# Reading a Mixed-Charge Surface: An Antibody Fv against an Enterobacterial Aminotransferase

Some protein surfaces offer a binder one dominant feature, such as a greasy pocket. This one offered acidic and basic side chains close together, a few hydrophobic residues among them, and a stretch of very small residues. A binder had to match charge with charge, cover the greasy spots and avoid crowding the small ones.

The target was glutamine--fructose-6-phosphate aminotransferase [isomerizing] from Enterobacteriaceae, possibly a single domain of it. The binder was an antibody Fv, with heavy chain H: and light chain L:, each numbered sequentially. Nothing here was tested at the bench: the structures and every effect on binding are model predictions.

Target sequence: MDSRDPGTLLAARSGSPLVIGLGMGENFIASDQLALLPVTRRFIFLEEGDIAEVTRRTVEIFDKTGAEVKRQEIESNLQYDAGG

Starting binder sequence: VH: QVQLQESGPGLVKPSETLSLTCAVSGHPLGLLNLYGWIRQPPGRGLEWIGSIDVYGDTNTNPSLKSRATISVDTSKNQFSLKLNSVTAADTAVYYCARGALFAPNFQYWGQGTLVTVSS VL: DIQLTQSPSFLSASVGDRVTIICRASQGISSDLAWYQQKPGKAPKLLIYAASKLQSGVPSRFSGSGSGTEFTLTISSLQPEDFATYYCQQYYSDTLTFGQGTKVEIK

Backbone model:
């Protein structure tokens, strides 16, 4: 963990699902979108080998070759989400 | 949306130092990014000058290594180029750019700034 | 340094033509090659990375292939907006280098 940048997390997907939740003024990391539904309906699913740099305001994703990539943002479409 | 913007004098006298700054906006300088300087003489091709990461580690084109210094200021979200002892051959459009640290193809570029070396 | 040599240096083609540009490296660079498009007065724009991967937002008529020492950029059906100069760039080495460029003119 890099203590020189305390608002920044690096998260790597290797062998298990990894999901980033996009919140208001804060971003979240979990292995399952269901764990994040209490706090957000907006998600980015990482692919195998991805590394994400996550701050309170930004998400930057790098694939297994080291290249920076854009992953699709997905919004929850559950009945009580009211966003639909 | 990351934006890069070069700034500095557009006219530099021979033998003096060319000094440019790239301001990065829309995103903090990234932990897994590489920040580069590339130049292009009028009507000519692209020449990589050098690159720096947020850790202060640099790589510089061997042809320019004796004259070029690249630095980074994470608190200002900027990185800079100094090129000493310039001649007319250093007249070029200077670009700053951002790529991935471990796969440095450059995805984001500044608009470029022309620096003319003339007495 | 790894030298990149593009061929041709200059070409003229009609709208709808298939255009092929070759980049040759002086030593093996695996697939660590990018292609850029540059229009007059503008910064270069990344088209292809990792020899064959299409950058987000780039039209599918652009494609790249190759590995090792020979790489190809193909435009499957040339459009008027494809008038530009094209550059390859390797990032296998810590010393980054560009090809000399290929200028594509539309007849």
């Amino acid at each position: 963990m890099d203590s020189r940048d305390p608002g920044t997390l690096l998260a790597a997907r290797s062998g298990s699902p990894l999901v980033i939740g996009l919140g208001m003024g804060e971003n979240f990391i979990a292995s399952d979108q269901l764990a994040l539904l209490p706090v957000t309906r907006r998600f980015i699913f990482l692919e195998e080998g991805d590394i994400a740099e996550v701050t309170r305001r930004t998400v930057e994703i790098f694939d297994k070759t080291g290249a920076e990539v854009k992953r699709q943002e997905i919004e929850s479409n559950l009945q009580y989400d009211a966003g639909g | 949306q990351v934006q890069l913007q070069e700034s500095g004098p557009g006219l530099v006298k021979p033998s003096e130092t060319l000094s440019l700054t790239c301001a990065v906006s829309g995103h903090p300088l990234g932990l897994l990014n590489l920040y580069g300087w590339i130049r292009q003489p009028p009507g000519r091709g692209l020449e990589w000058i050098g690159s720096i990461d947020v850790y202060g580690d640099t790589n510089t084109n061997p042809s320019l290594k004796s004259r070029a210094t690249i630095s980074v200021d994470t608190s200002k979200n900027q990185f800079s180029l100094k090129l000493n002892s310039v001649t007319a051959a250093d007249t070029a459009v200077y670009y700053c750019a951002r790529g991935a640290l471990f796969a440095p193809n450059f995805q984001y570029w500044g608009q470029g700034t022309l620096v003319t070396v003339s007495s | 340094d790894i030298q990149l040599t593009q061929s041709p240096s200059f070409l003229s083609a009609s709208v709808g033509d298939r255009v092929t540009i070759i980049c040759r490296a002086s030593q093996g660079i695996s697939s660590d090659l990018a292609w850029y498009q540059q229009k007059p007065g503008k910064a270069p724009k990344l088209l292809i990375y990792a020899a064959s991967k299409l950058q987000s937002g780039v039209p599918s008529r652009f494609s790249g292939s190759g590995s090792g020492t020979e790489f190809t950029l193909t435009i499957s059906s040339l459009q008027p907006e494809d008038f530009a100069t094209y550059y390859c760039q390797q990032y296998y080495s810590d010393t980054l280098t560009f090809g000399q460029g290929t200028k594509v003119e539309i007849k």

In the starting model, H:Arg98 formed salt bridges with target Glu60 and Glu68. H:Leu31 and H:Leu32 covered greasy and neighboring residues, H:Ala103 sat against target Gly66 and Ala67, and the light chain lay near target Asp63 to Lys70. This was the first template.

## The first heavy loop and its neighbors

The first design combined H:Gly30Leu, H:Leu31Thr and H:Arg98Phe. It scored far below the template, which stayed in place. H:Leu31 had packed on target Thr8, Leu10 and Glu53, and H:Arg98 had paired with two acids. The new side chains could not be placed with confidence. A likely factor is that phenylalanine carries no charge to answer Glu60 and Glu68, though the edits were not separated.

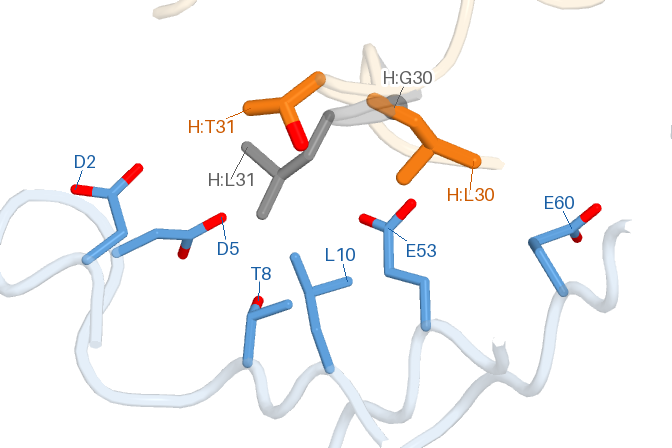
H:Leu31Thr and H:Gly30Leu laid onto the earlier design's pose near target Asp2, Asp5, Thr8, Leu10, Glu53 and Glu60 (old side chains gray, new orange, target blue). Each close-up shows one of several predicted models, with close polar atoms joined by dashes; the text goes by what most predictions agree on, which may be fewer bonds.

Next came H:Asn33Gly with L:Lys53Phe. Predicted binding was reduced, and the template was kept. H:Asn33 had hydrogen-bonded to target Glu68, while L:Lys53 had only grazed Asp63 and Thr65. Neither replacement had a reliable modelled position. Glycine has no side chain with which to replace the asparagine's hydrogen bond, which may explain part of the drop.

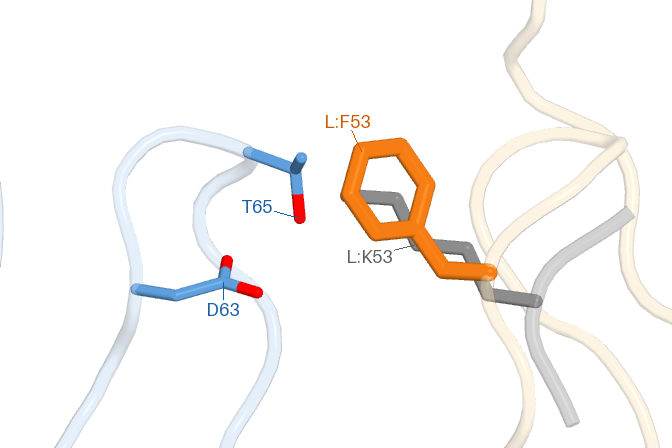
L:Lys53Phe near target Asp63 and Thr65.

The third design paired H:Gly30Asp with H:Phe102His. It was expected to be a much weaker binder, so the template again stood. Both original residues had made only slight contact, with target Glu53 and Thr65 respectively, and the new contacts were uncertain. An aspartate near Glu53 places like charges close together, a plausible penalty.

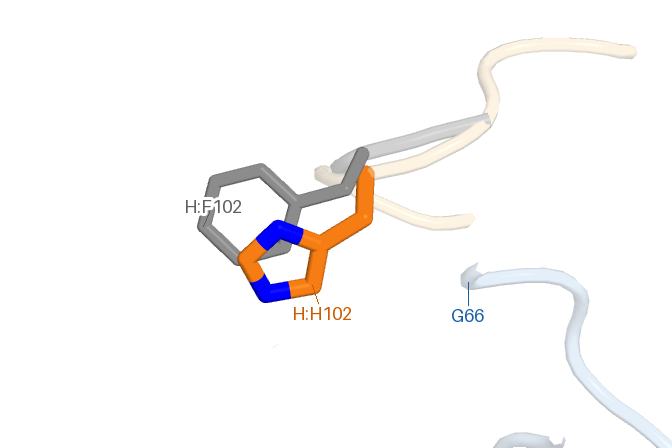
H:Phe102His laid onto the earlier design's pose near target Gly66.

## From the acidic patch to target Lys70

The following design carried H:Gly26Val, H:Leu31Asn, H:Arg98Lys and H:Phe102Arg. It scored above the template and replaced it. H:Asn31 kept the backbone hydrogen bond to target Glu53 and added one from its side chain, giving up the contacts with Thr8 and Leu10. H:Lys98 kept the salt bridge to Glu60 but not the one to Glu68, H:Arg102 packed on Gly66, and the backbone of H:Val26 hydrogen-bonded to Arg57. The polar asparagine probably suited charged Glu53, but the gain belongs to the set.

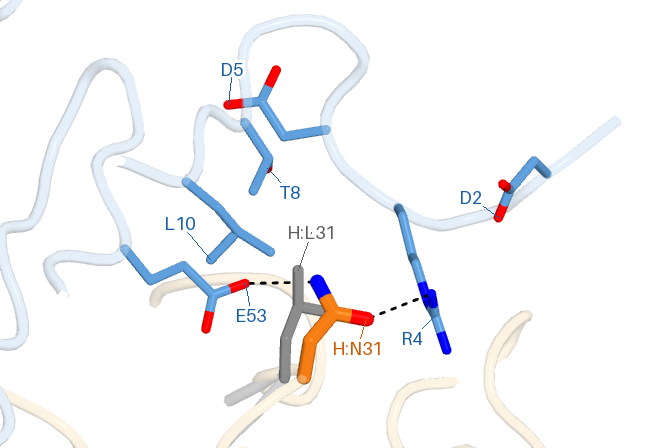
H:Leu31Asn near target Asp2, Arg4, Asp5, Thr8, Leu10 and Glu53.

On that new template, H:Pro28Asn, H:Leu101Val and L:Ser56Trp were introduced together. Computed binding went up, and all three edits were carried forward. H:Asn28 now touched target Arg4, and H:Lys98 regained its salt bridge with Glu68. H:Val101, like the leucine before it, had no steady contact. L:Trp56 packed on Lys70, as serine had, but its broad aromatic ring offers more surface, which may have helped.

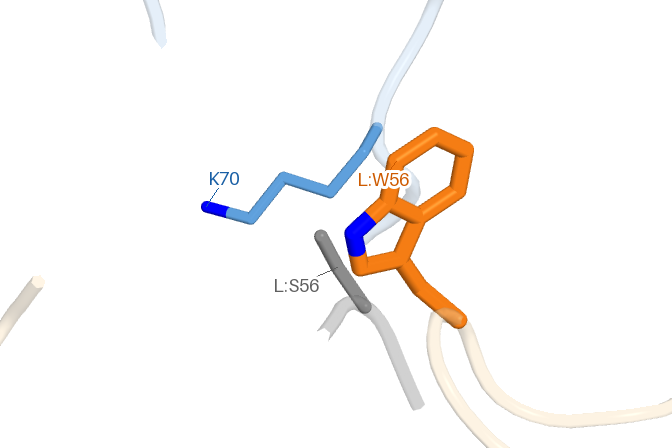
L:Ser56Trp near target Lys70.

## The greasy spot and the edges of the site

H:Leu32Thr and H:Ala103Ser were then combined. The modelled interaction became far weaker, and the template was retained. H:Leu32 had packed on target Leu10 and Phe62. Threonine kept only Phe62, though it gained hydrogen bonds to Glu53, while H:Asn31 lost its own. H:Ser103 still packed on Gly66 and Ala67. The smaller, more polar threonine probably covered the greasy spot less well.

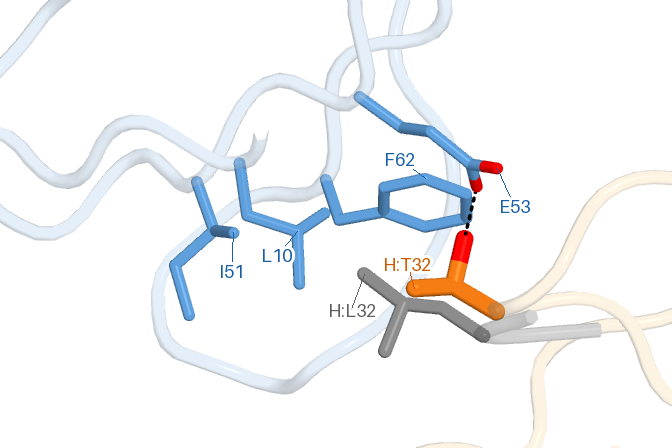
H:Leu32Thr near target Leu10, Ile51, Glu53 and Phe62.

The next design held H:Asn28Asp and L:Tyr49Arg. It scored below the template, which did not change. L:Arg49 exchanged tyrosine's hydrogen bond to target Asp63 for a salt bridge and still packed on Ala67. Meanwhile H:Asp28 lost contact with Arg4, and H:Lys98 lost its salt bridge with Glu68. One new charge pair apparently did not make up for the losses elsewhere.

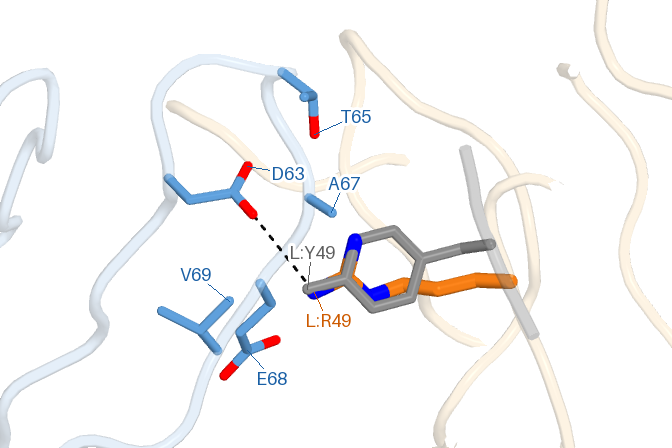
L:Tyr49Arg near target Asp63, Thr65, Ala67, Glu68 and Val69.

H:His27Gln and H:Asn105Leu followed. This design was expected to be a stronger binder and became the template. H:Gln27 hydrogen-bonded to and packed on target Arg57 just as histidine had. H:Leu105 made no steady contact, and the salt bridge from H:Lys98 to Glu68 was lost again. The contacts do not explain the improvement.

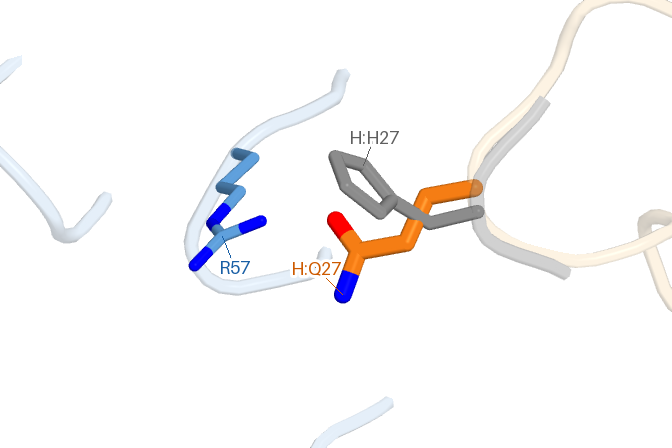
H:His27Gln near target Arg57.

Then H:Gln27Tyr, H:Asn28Ile and H:Ala100Val were made together. Predicted binding was reduced, and the template held. Yet the interface looked fuller: H:Tyr27 packed on target Asp5, Thr55, Arg57 and Thr58, H:Ile28 reached Arg4 and Thr55, and H:Val100 added Ala67 to Phe62. The hydrogen bond from position 27 had moved from Arg57 to Asp5. The contacts do not account for the fall, a reminder that more contact need not mean a better score.

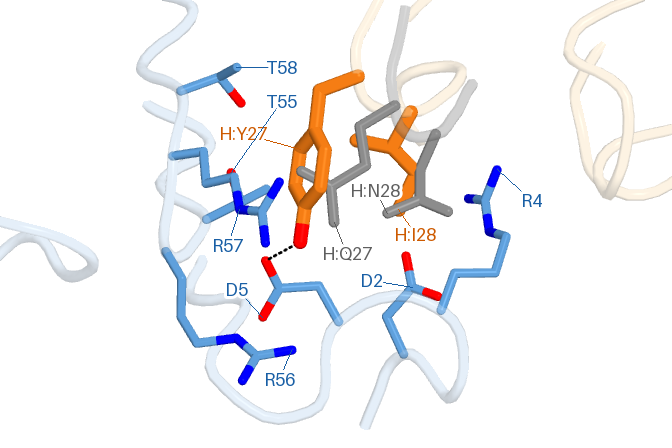
H:Gln27Tyr and H:Asn28Ile near target Asp2, Arg4, Asp5, Thr55, Arg56, Arg57 and Thr58.

## The third heavy loop around target Glu68

The next design joined H:Gly30Asp, H:Gln107Val, H:Tyr108Phe and L:Ala50Gln. It scored far below the template, which was kept. H:Gln107 had hydrogen-bonded to the backbone of target Glu68, H:Tyr108 had also hydrogen-bonded to Glu68, and L:Ala50 had packed on Thr65. The new contacts could not be modelled confidently. Valine and phenylalanine lack the polar side-chain groups needed for those hydrogen bonds, a probable contributor.

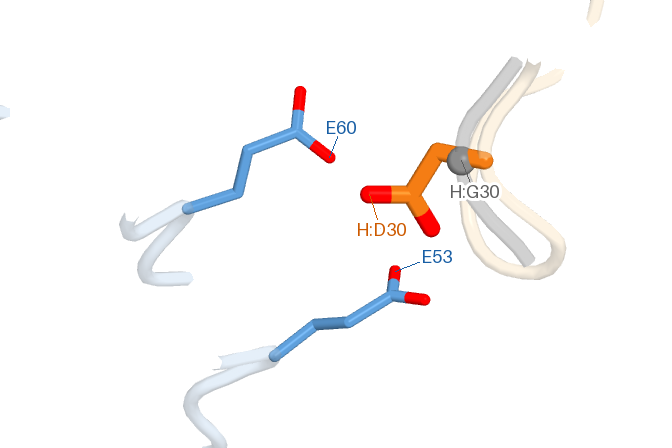
H:Gly30Asp laid onto the earlier design's pose near target Glu53 and Glu60.

H:Gln27Asp, H:Gly30Arg, H:Arg102Tyr and L:Trp56Asp came next. The design was predicted to bind much more weakly, so none was adopted. H:Arg30 formed a salt bridge with target Glu53, and H:Lys98 regained one with Glu68. Against that, H:Asp27 lost its hold on Arg57, H:Tyr102 made only slight contact with Gly66, and H:Tyr108 lost its hydrogen bond to Glu68. L:Asp56 hydrogen-bonded to the backbone of Lys70 in place of tryptophan's packing. Even well-matched charges, it seems, did not offset the other changes.

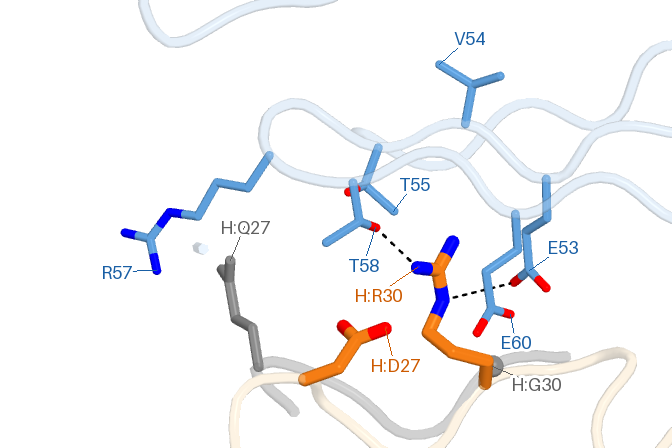
H:Gly30Arg and H:Gln27Asp near target Glu53, Val54, Thr55, Arg57, Thr58 and Glu60.

H:Ala103Met was then paired with H:Gln107Phe. The modelled interaction was far weaker, and the template remained. Alanine had rested on target Gly66 and Ala67, and H:Gln107 had bonded to the backbone of Glu68; neither new side chain was placed reliably. Phenylalanine cannot supply glutamine's side-chain hydrogen bond, which may be part of the cost.

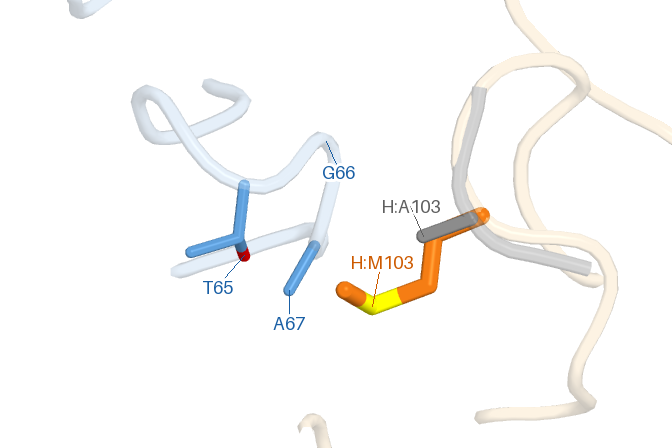
H:Ala103Met near target Thr65, Gly66 and Ala67.

## Light-chain edge and loop supports

With H:Leu29Tyr and L:Trp56Asp, computed binding went down, and the template stayed. Position 29 had no steady contact before or after. L:Asp56 hydrogen-bonded to the backbone of target Lys70 but no longer packed on it, and H:Gln27 lost its hydrogen bond to Arg57. Aspartate's smaller surface over Lys70 may have mattered.

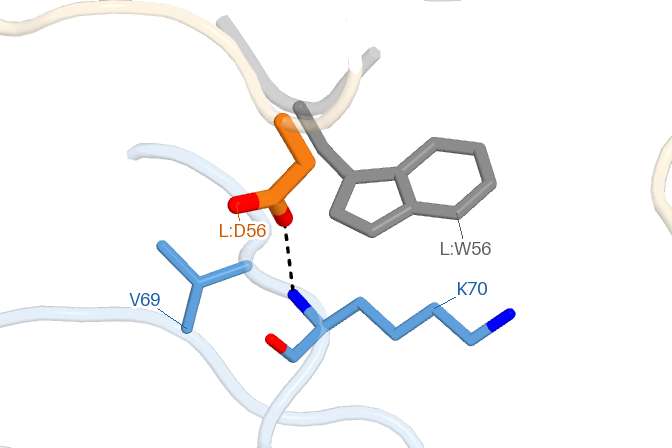
L:Trp56Asp near target Val69 and Lys70.

Another design carried H:Val101Ile, H:Ala103Leu and H:Pro104Lys. It scored far below the template and was set aside. H:Leu103 still packed on target Gly66 and Ala67, and positions 101 and 104 again made no steady contact. However, H:Tyr108 lost its hydrogen bond to Glu68, and L:Ala50 lost Thr65. The bulkier leucine may have disturbed its surroundings, though the contacts cannot confirm this.

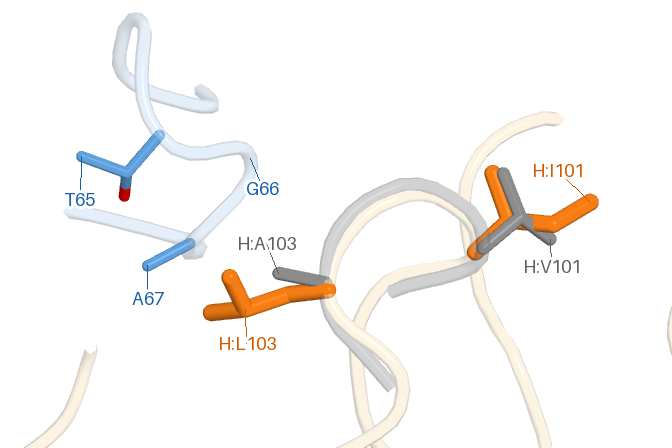
H:Ala103Leu and H:Val101Ile near target Thr65, Gly66 and Ala67.

H:Leu29Pro, H:Gly30Tyr and H:Leu32Val were also tried together. Predicted binding was sharply reduced, and the template was unchanged. H:Leu32 had covered target Leu10 and Phe62; the contacts of all three replacements were uncertain. Valine is smaller than leucine and may have covered that greasy pair less well, but its share cannot be separated from the others.

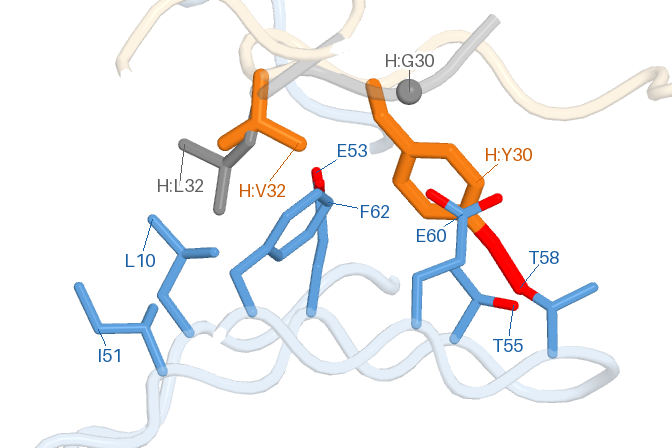
H:Gly30Tyr and H:Leu32Val near target Leu10, Ile51, Glu53, Thr55, Thr58, Glu60 and Phe62.

## The whole interface

The best design overall was the template set by H:His27Gln and H:Asn105Leu, which also carried the edits adopted earlier. It scored far above the starting binder, with moderate confidence in its modelled interface.

Best design sequence: VH: QVQLQESGPGLVKPSETLSLTCAVSVQNLGNLNLYGWIRQPPGRGLEWIGSIDVYGDTNTNPSLKSRATISVDTSKNQFSLKLNSVTAADTAVYYCAKGAVRAPLFQYWGQGTLVTVSS VL: DIQLTQSPSFLSASVGDRVTIICRASQGISSDLAWYQQKPGKAPKLLIYAASKLQWGVPSRFSGSGSGTEFTLTISSLQPEDFATYYCQQYYSDTLTFGQGTKVEIK

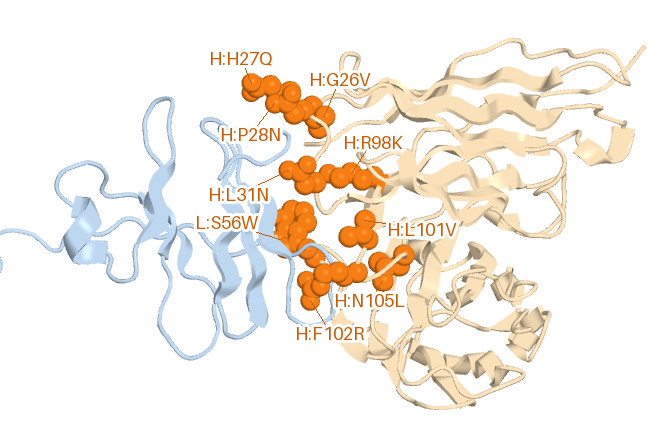
The whole final complex, with the target pale blue, the binder pale orange and the side chains that differ from the start shown as orange spheres.

## What this target wants from a binder

The predictions favor a positive side chain at H:98 facing target Glu60, with lysine in the best design, and asparagine at H:31 beside Glu53. They favor leucine at H:32 over Leu10 and Phe62; threonine and valine there both appeared in much weaker designs. Polar H:Gln107 and H:Tyr108 suit Glu68, and greasy replacements are best avoided. Glutamine at H:27 suits Arg57, while tyrosine and aspartate came with lower scores.

Near Gly66 and Ala67, small H:Ala103 is the safer choice, although serine also fared badly, so size is not the whole story. Glycine at H:30 is worth keeping, since designs with leucine, aspartate, arginine or tyrosine there all scored far lower. On the light chain, tryptophan at L:56 is favored over Lys70, and aspartate is not; tyrosine at L:49 serves Asp63 and Ala67. Most of these edits were tested in company, so each preference is a lead to be tested alone, not a settled rule.